User: The target is a RidA family protein from Actinomycetota.

Target sequence: MTTRQTVEAAGEWGPKVGYSRAVRVGQHVHVAGTTSPGEGLEAQTRGALAIALGALAELGGTPEDVVRTRLYLTDVTQWEAAARAHGEIFGEIRPATTLLEVSKLIDADLLVELEVEAILP

Starting minibinder: GRRRRIRIRIPLGEGMDKEQIREILRQLLALMEKLIESGKYSDKEKAAIRAVYAAFKSLEENEGFSAEDLRAEIKSLARFLYRAVGIEIEFDQ

A model of the two together, with the target as the first chain:
């Protein structure tokens, strides 16, 4: 029997949009798109990673369990700043990673949104 | 390794308003800086602490979250910090 566990989205939008901040089914954890305000892409990526990894930790995971990251940037020419923040956490873990450009994020001040997927022991 | 679990108690009561919680966030930011400067943590562990610092800073400046949401995020980040570095923040009610 496989149980489904969730972490609730902050604010009022989880129920209104119908999404969870993170979902675990068995060993698999999916963390929804995560952002963090901050001064520049590197700081925003650091903050978003910490927030996403907090949601993973609520469901029993650690960074070593992360198998997949996706980073969505508003300006891919700046990718190295996001990569530095990502590499500080994942430089030895080396999840499968996608980094690409999107035309907009939901707030104009946001430079990155990211997703995290993990497989727990 | 040589790193030991560190337990730190921080007041974070259900009755605190947003400004009281922001003051707690400022204390957490100062604590993160102290941990980074302590010399006790590896580069990898310091990276996690810096990431948590960035997230706490964004929460301290956040105007859209309720007090309940801020408390939940602080606890979530503390769980990450514990799993990644072994620092346990215990929140008093």
């Amino acid at each position: 029997m496989t149980t489904r566990q969730t972490v609730e989205a902050a604010g009022e939008w989880g129920p209104k949009v119908g999404y969870s901040r993170a979902v675990r089914v068995g060993q698999h954890v999916h963390v929804a798109g995560t952002t963090s305000p901050g001064e520049g892409l590197e700081a925003q990526t650091r903050g978003a990673l910490a927030i996403a990894l907090g949601a993973l930790a609520e469901l029993g995971g650690t960074p070593e369990d992360v198998v997949r990251t996706r980073l969505y940037l508003t300006d891919v020419t700046q990718w190295e700043a996001a990569a530095r923040a990502h590499g500080e956490i994942f430089g030895e873990i080396r999840p499968a990673t996608t980094l690409l450009e999107v035309s907009k994020l939901i707030d104009a001040d946001l430079l990155v949104e990211l997703e995290v997927e993990a497989i727990l022991p | 390794g040589r790193r030991r679990r560190i337990r730190i108690r921080i007041p974070l009561g259900e009755g605190m308003d947003k400004e009281q919680i922001r003051e707690i966030l400022r204390q957490l930011l100062a604590l993160m800086e102290k941990l980074i400067e302590s010399g006790k943590y590896s580069d990898k562990e310091k990276a996690a602490i810096r990431a948590v610092y960035a997230a706490f800073k964004s929460l301290e400046e956040n105007e859209g979250f309720s007090a309940e949401d801020l408390r939940a995020e602080i606890k979530s980040l503390a769980r990450f910090l514990y799993r990644a570095v072994g620092i346990e923040i215990e929140f008093d009610q």

Every structure here is predicted, and each verdict on binding is computed from the modelled interface rather than measured.

The first design changes Ala48 to Ile and Ala51 to Ser in binder helix 2. How does it fare?

Advisor: It comes out ahead in the prediction and becomes the current lead. Binder Ala51 only grazes the target, whereas Ser51 settles against target Arg46, and binder Phe80 gains contact with target Gly54. Position 48 makes no consistent contact either way. A small polar side chain may suit the spot beside the arginine, but the mutations' effects cannot be separated.

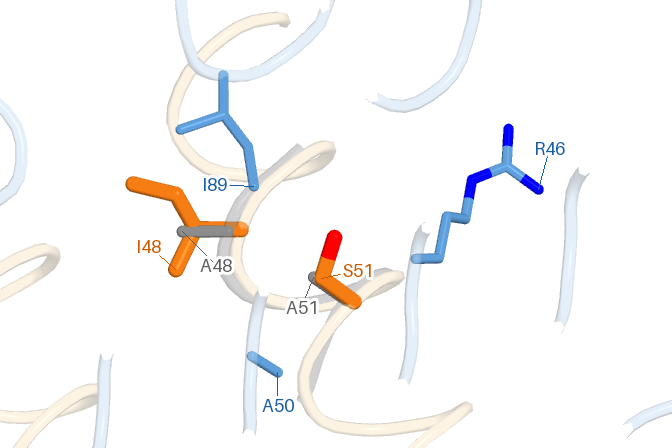
Ala51 to Ser and Ala48 to Ile near target Arg46, Ala50 and Ile89, with old side chains gray, new ones orange and target residues blue. Only one of the repeated predictions is pictured each time, with dashes for its possible hydrogen bonds; the text follows the consensus of the predictions, so the two can differ.

User: What about Lys44 to Met with Ala47 to Gly, in the same helix?

Advisor: The prediction puts this far ahead, making it the current lead. Binder position 44 trades a salt bridge with target Glu92 for packing against Ile93. Gly47 only brushes target Glu88, where alanine rested, and binder Ile48 and Ala84 now reach target Ile89 and Pro63. Together, the mutations may let hydrophobic surfaces sit closer.

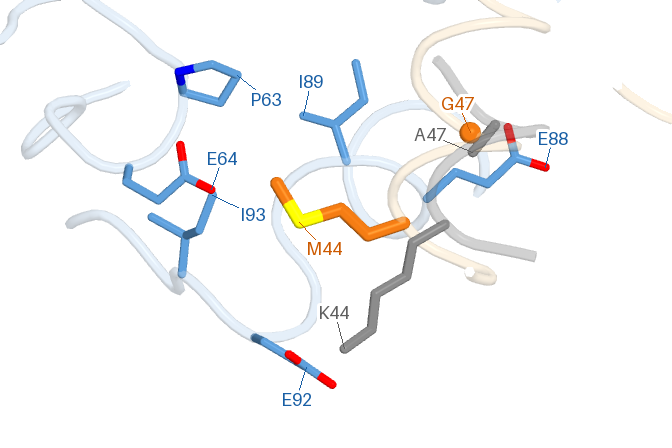
Lys44 to Met and Ala47 to Gly, with target Glu88, Ile89, Glu92 and Ile93.

User: And Asp69 to Val, in binder helix 3?

Advisor: It comes out level in the prediction, so the current lead stays. Asp69 hydrogen-bonds to the backbone of target Gly11, while valine leans on neighbouring Ala10. Either seems acceptable beside this loop.

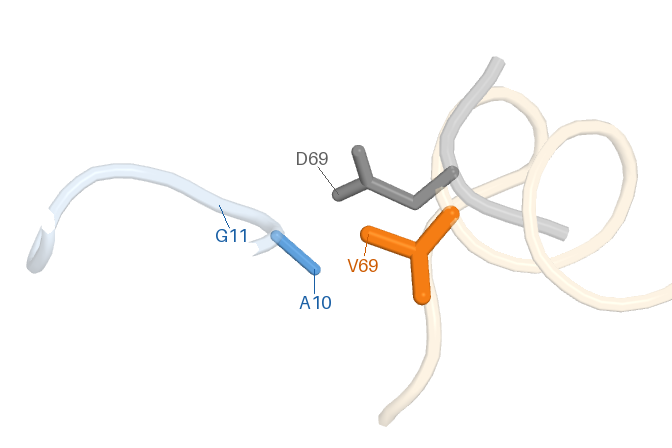
Asp69 to Val beside target Ala10 and Gly11.

User: How do Ser51 to Val and Ala55 to Val do in binder helix 2?

Advisor: They come out far behind in the prediction and are dropped. In the current lead, binder Ser51 touches target Arg46 and binder Ala55 touches target Ile51. The variant has no reliably modelled placement, so its contacts are unknown. Branched side chains may crowd this close approach between helices.

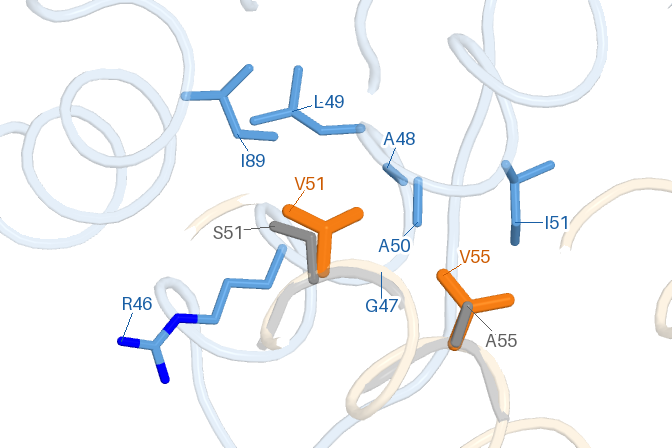
Ser51 to Val and Ala55 to Val, overlaid on the earlier design's pose near target Arg46, Ala50 and Ile51.

User: Next is Asp43 to Lys with Met44 to Lys, also in helix 2.

Advisor: This design falls behind in the prediction and is not kept. Binder position 43 goes from grazing target Glu88 to no lasting contact. Lys44 forms a salt bridge with target Glu64 in place of methionine's packing on Ile93. An exposed charge pair may be worth less than that hydrophobic contact, though Lys43 could also contribute.

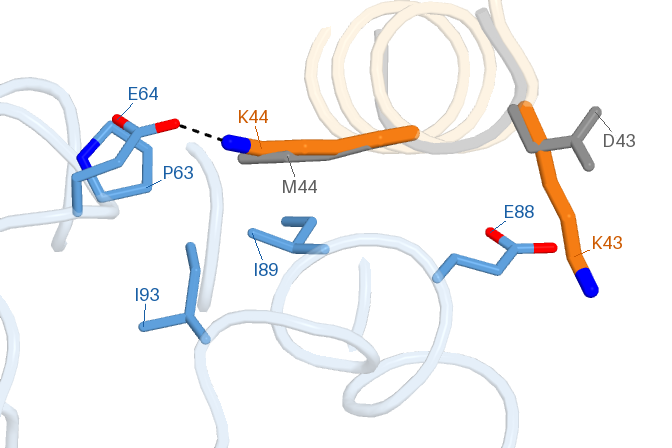
Met44 to Lys and Asp43 to Lys, with target Glu64, Glu88 and Ile93.

User: What happens with Gly47 to Arg in binder helix 2 and Arg79 to Met in helix 3?

Advisor: The pair comes out behind in the prediction, leaving the current lead in place. Binder Arg47 lies against target Glu88, but binder Arg50 loses its salt bridge to that residue, and Met44 leaves target Ile93. Binder Met79 keeps the arginine's contact with target Ala57 but not Glu58. New backbone hydrogen bonds elsewhere apparently fail to compensate, and bulk at 47 may be displacing its neighbours.

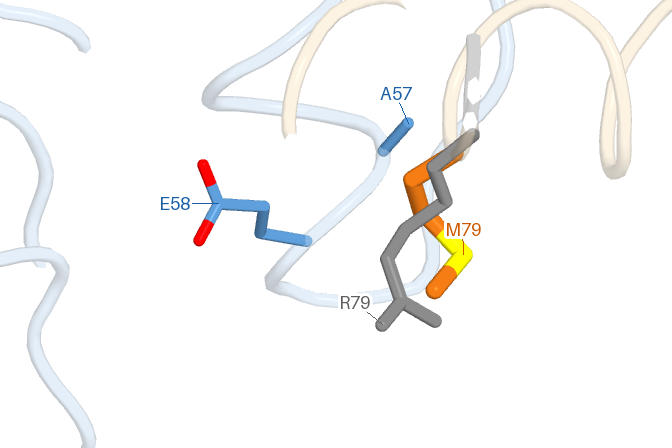
Arg79 to Met beside target Ala57 and Glu58.

User: And Ser58 to Ala alone, in binder helix 2?

Advisor: The prediction is essentially unchanged, and serine stays. Alanine still rests on target Pro37 but cannot hydrogen-bond to Ser36, and binder Ala55 loses touch with target Ile51. That hydrogen bond seems to add little.

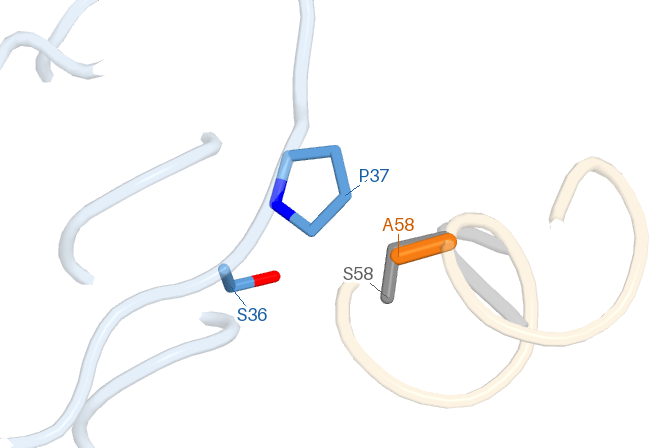
Ser58 to Ala next to target Ser36 and Pro37.

User: What of Phe80 to Met and Arg83 to His, in binder helix 3?

Advisor: That design lands far behind in the prediction and is set aside. Methionine retains phenylalanine's contacts with target Ala50, Leu53 and Gly54 but misses Pro63. Binder Arg83 lies along target Ala57, Gly60 and Thr62, hydrogen-bonding to the backbone of Gly60 and Gly61, whereas histidine only skims Thr62. Binder Met44 also leaves target Ile93. Histidine probably lacks the reach for this loop, though either mutation could be costly.

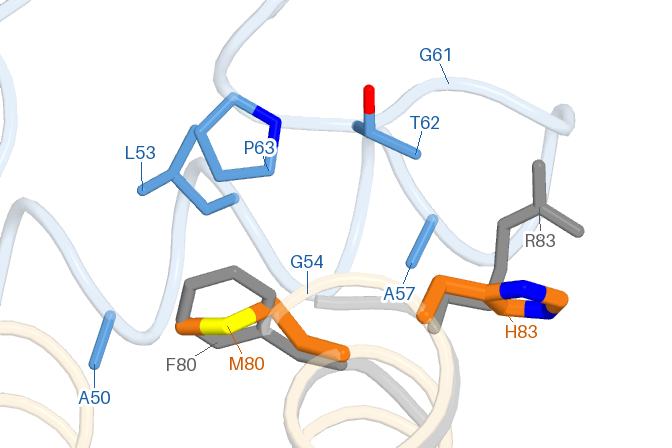
Phe80 to Met and Arg83 to His, with target Ala50, Leu53, Ala57, Gly61, Thr62 and Pro63.

User: Suppose the binder takes Arg50 to Asp in helix 2 and Phe80 to His.

Advisor: It comes out behind in the prediction, so neither is adopted. Binder Arg50 bridges to target Glu88 despite the nearby positive charge of target Arg46, while aspartate sets a negative charge beside that glutamate. Binder His80 keeps target Leu53 and Pro63 but loses Ala50 and Gly54. Charge repulsion and a more polar ring on a hydrophobic patch are both plausible causes.

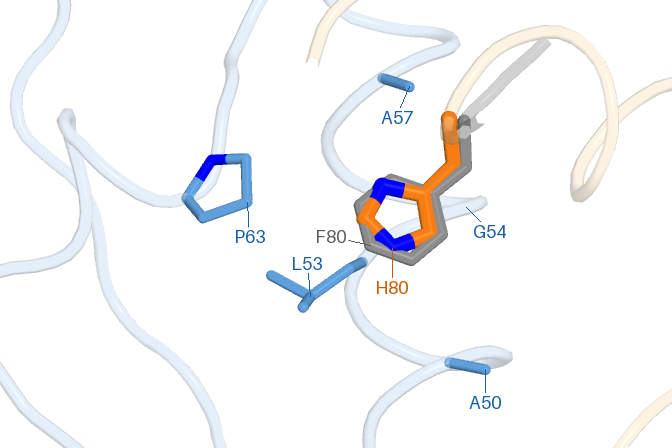
Phe80 to His among target Ala50, Leu53, Gly54 and Pro63.

User: How about Phe80 to Leu by itself?

Advisor: Leucine comes out ahead in the prediction, giving a new current lead. It gives up target Gly54 but holds Ala50, Leu53 and Pro63, and binder Ser51 now also meets target Ala50. A more compact, still hydrophobic side chain may let both binder helices seat better.

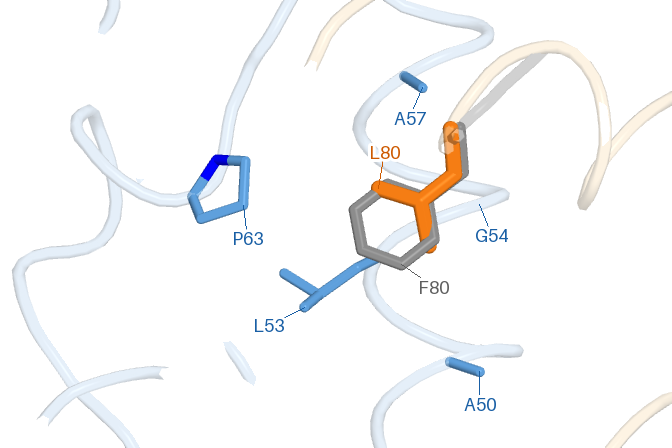
Phe80 to Leu with target Ala50, Leu53, Gly54 and Pro63.

User: What do Tyr53 to Ala in binder helix 2 and Glu68 to Arg in helix 3 do?

Advisor: They finish even with the current lead in the prediction and are not carried forward. Binder position 53 has no stable target contact in either form, and position 68 goes from none to just grazing target Glu8. Binder Ser51 loses target Ala50 without evident cost.

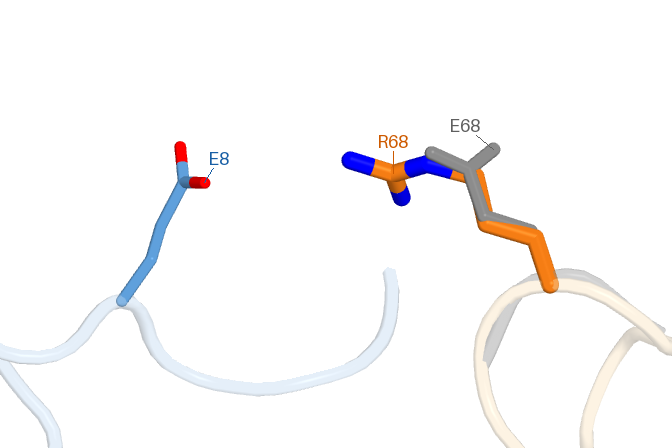
Glu68 to Arg near target Glu8.

User: And Glu68 to Arg with Ala72 to Ile, both in binder helix 3?

Advisor: The prediction is a tie, so the current lead stands. Arg68 again only brushes target Glu8, and Ile72, like alanine, finds no regular partner. Binder Arg83 adds contact with target Thr62, to no apparent benefit.

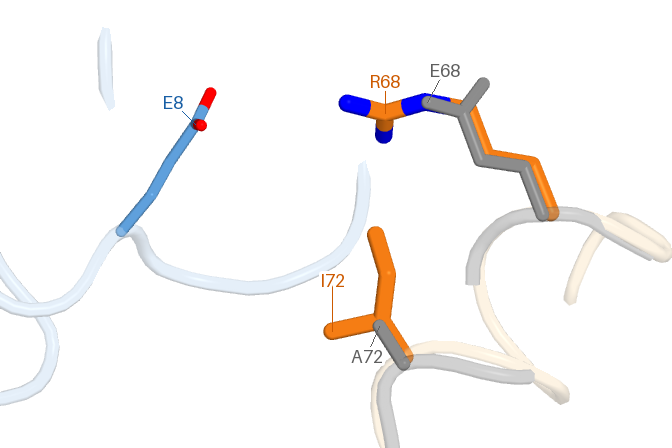
Glu68 to Arg and Ala72 to Ile, with target Glu8.

User: How does Glu73 to Ser with Leu80 to Phe fare, in that same helix?

Advisor: It comes out far behind in the prediction and is discarded. Binder Glu73 forms a salt bridge with Arg21 on a target strand, which the short, neutral serine cannot replace. Phe80 regains target Gly54, but binder Asp69 and Ser76 lose their backbone hydrogen bonds to target Gly11 and Gly54. Phenylalanine alone trails leucine by a smaller margin, suggesting that Glu73 helps anchor this helix.

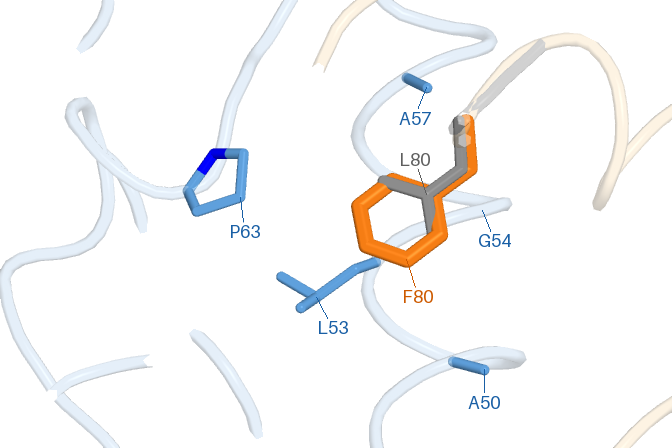
Leu80 to Phe beside target Ala50, Leu53, Gly54 and Pro63.

User: What about Met44 to Asn and Ser51 to Asp, in binder helix 2?

Advisor: The prediction leaves this far behind the current lead, which stays. Met44 covers target Ile89 and Ile93, and Ser51 fits against target Arg46 and Ala50, but the variant has no trustworthy modelled position. Asparagine may be too short and polar for the isoleucines, and aspartate may be costly to bury.

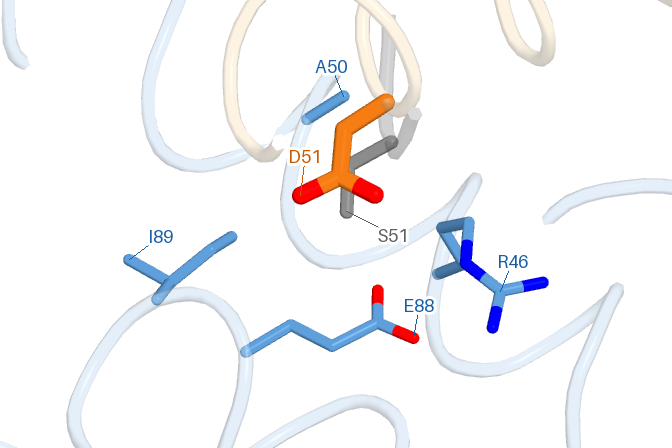
Ser51 to Asp near target Arg46, Ala50, Glu88 and Ile89.

User: And Met44 to Arg alone?

Advisor: It comes out far behind in the prediction and is not retained. With no dependable placement, there are no new contacts to compare with methionine's on target Ile89 and Ile93. This mutation isolates binder position 44, and alongside the lysine and asparagine designs it suggests a preference for a nonpolar side chain, despite the target's nearby glutamates.

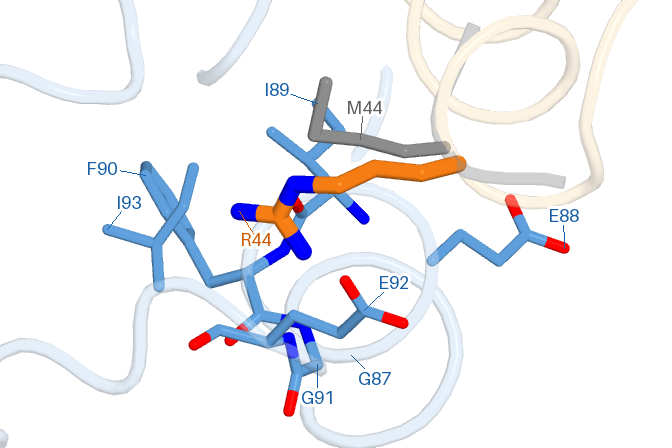
Met44 to Arg, overlaid on the earlier design's pose near target Glu88, Ile89, Glu92 and Ile93.

User: What follows from Ser51 to Val in binder helix 2 and Ser76 to Gln in helix 3?

Advisor: The design ends up far behind in the prediction, and both serines stay. Val51 adds target Ile89 to serine's contacts. Gln76 hydrogen-bonds to target Arg21 and rests on Gly54 and Ala55, giving up serine's hydrogen bonds to Glu58 and the Gly54 backbone. Binder Arg50 and Ser58 lose their links to target Glu88 and Ser36. The larger side chains may shift the binder, though neither is tested alone.

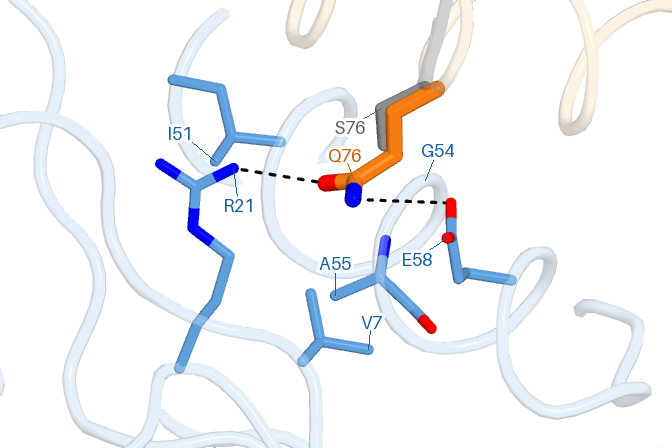
Ser76 to Gln with target Arg21, Gly54, Ala55 and Glu58.

User: And Glu45 to Asp with Ser58 to Ala, in binder helix 2?

Advisor: It comes out level in the prediction, and the current lead holds. Neither acid at 45 engages the target consistently. Binder Ala58 keeps target Pro37, and the hydrogen bond to Ser36 again looks dispensable.

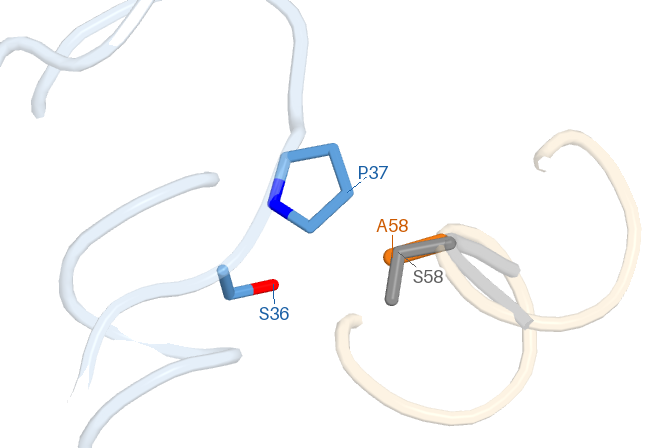
Ser58 to Ala beside target Ser36 and Pro37.

User: Which design is best overall, and what does this target want?

Advisor: The best carries Lys44 to Met, Ala47 to Gly, Ala48 to Ile, Ala51 to Ser and Phe80 to Leu. It comes out far ahead of the start in the prediction, with a confidently modelled interface.

Final sequence: GRRRRIRIRIPLGEGMDKEQIREILRQLLALMEKLIESGKYSDMEKGIIRSVYAAFKSLEENEGFSAEDLRAEIKSLARLLYRAVGIEIEFDQ

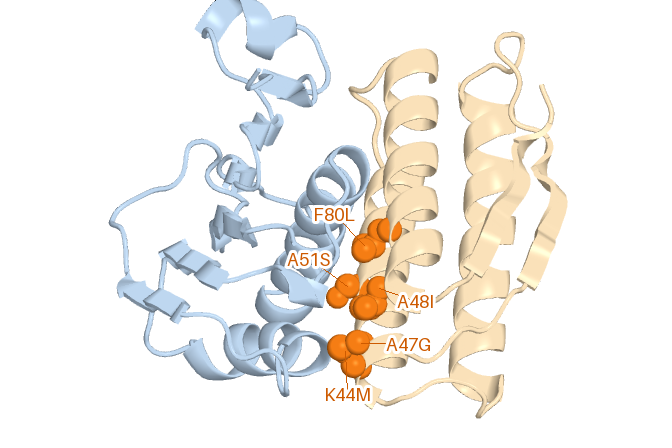
The whole final complex, with the target pale blue, the binder pale orange and side chains that differ from the start as orange spheres.

The predictions favor hydrophobic side chains at either end of the target's helical surface: binder Met44 on target Ile89 and Ile93, and binder Leu80 on target Ala50, Leu53 and Pro63. Single mutations support both choices.

On evidence from paired mutations, they also favor small residues at binder positions 47, 51, 55 and 76. Polar contacts appear to frame this packing, with binder Arg50 meeting target Glu88, binder Glu73 meeting target Arg21, and binder Arg83 reaching the backbone around target Gly60. Binder positions 45, 53, 58, 68, 69 and 72 tolerate the substitutions tried.

The predictions argue against charged or polar residues at binder position 44 and a ring at 80. More tentatively, they disfavor bulk where the helices approach closely, an acid at 50 or 51, and shortening Glu73 or Arg83.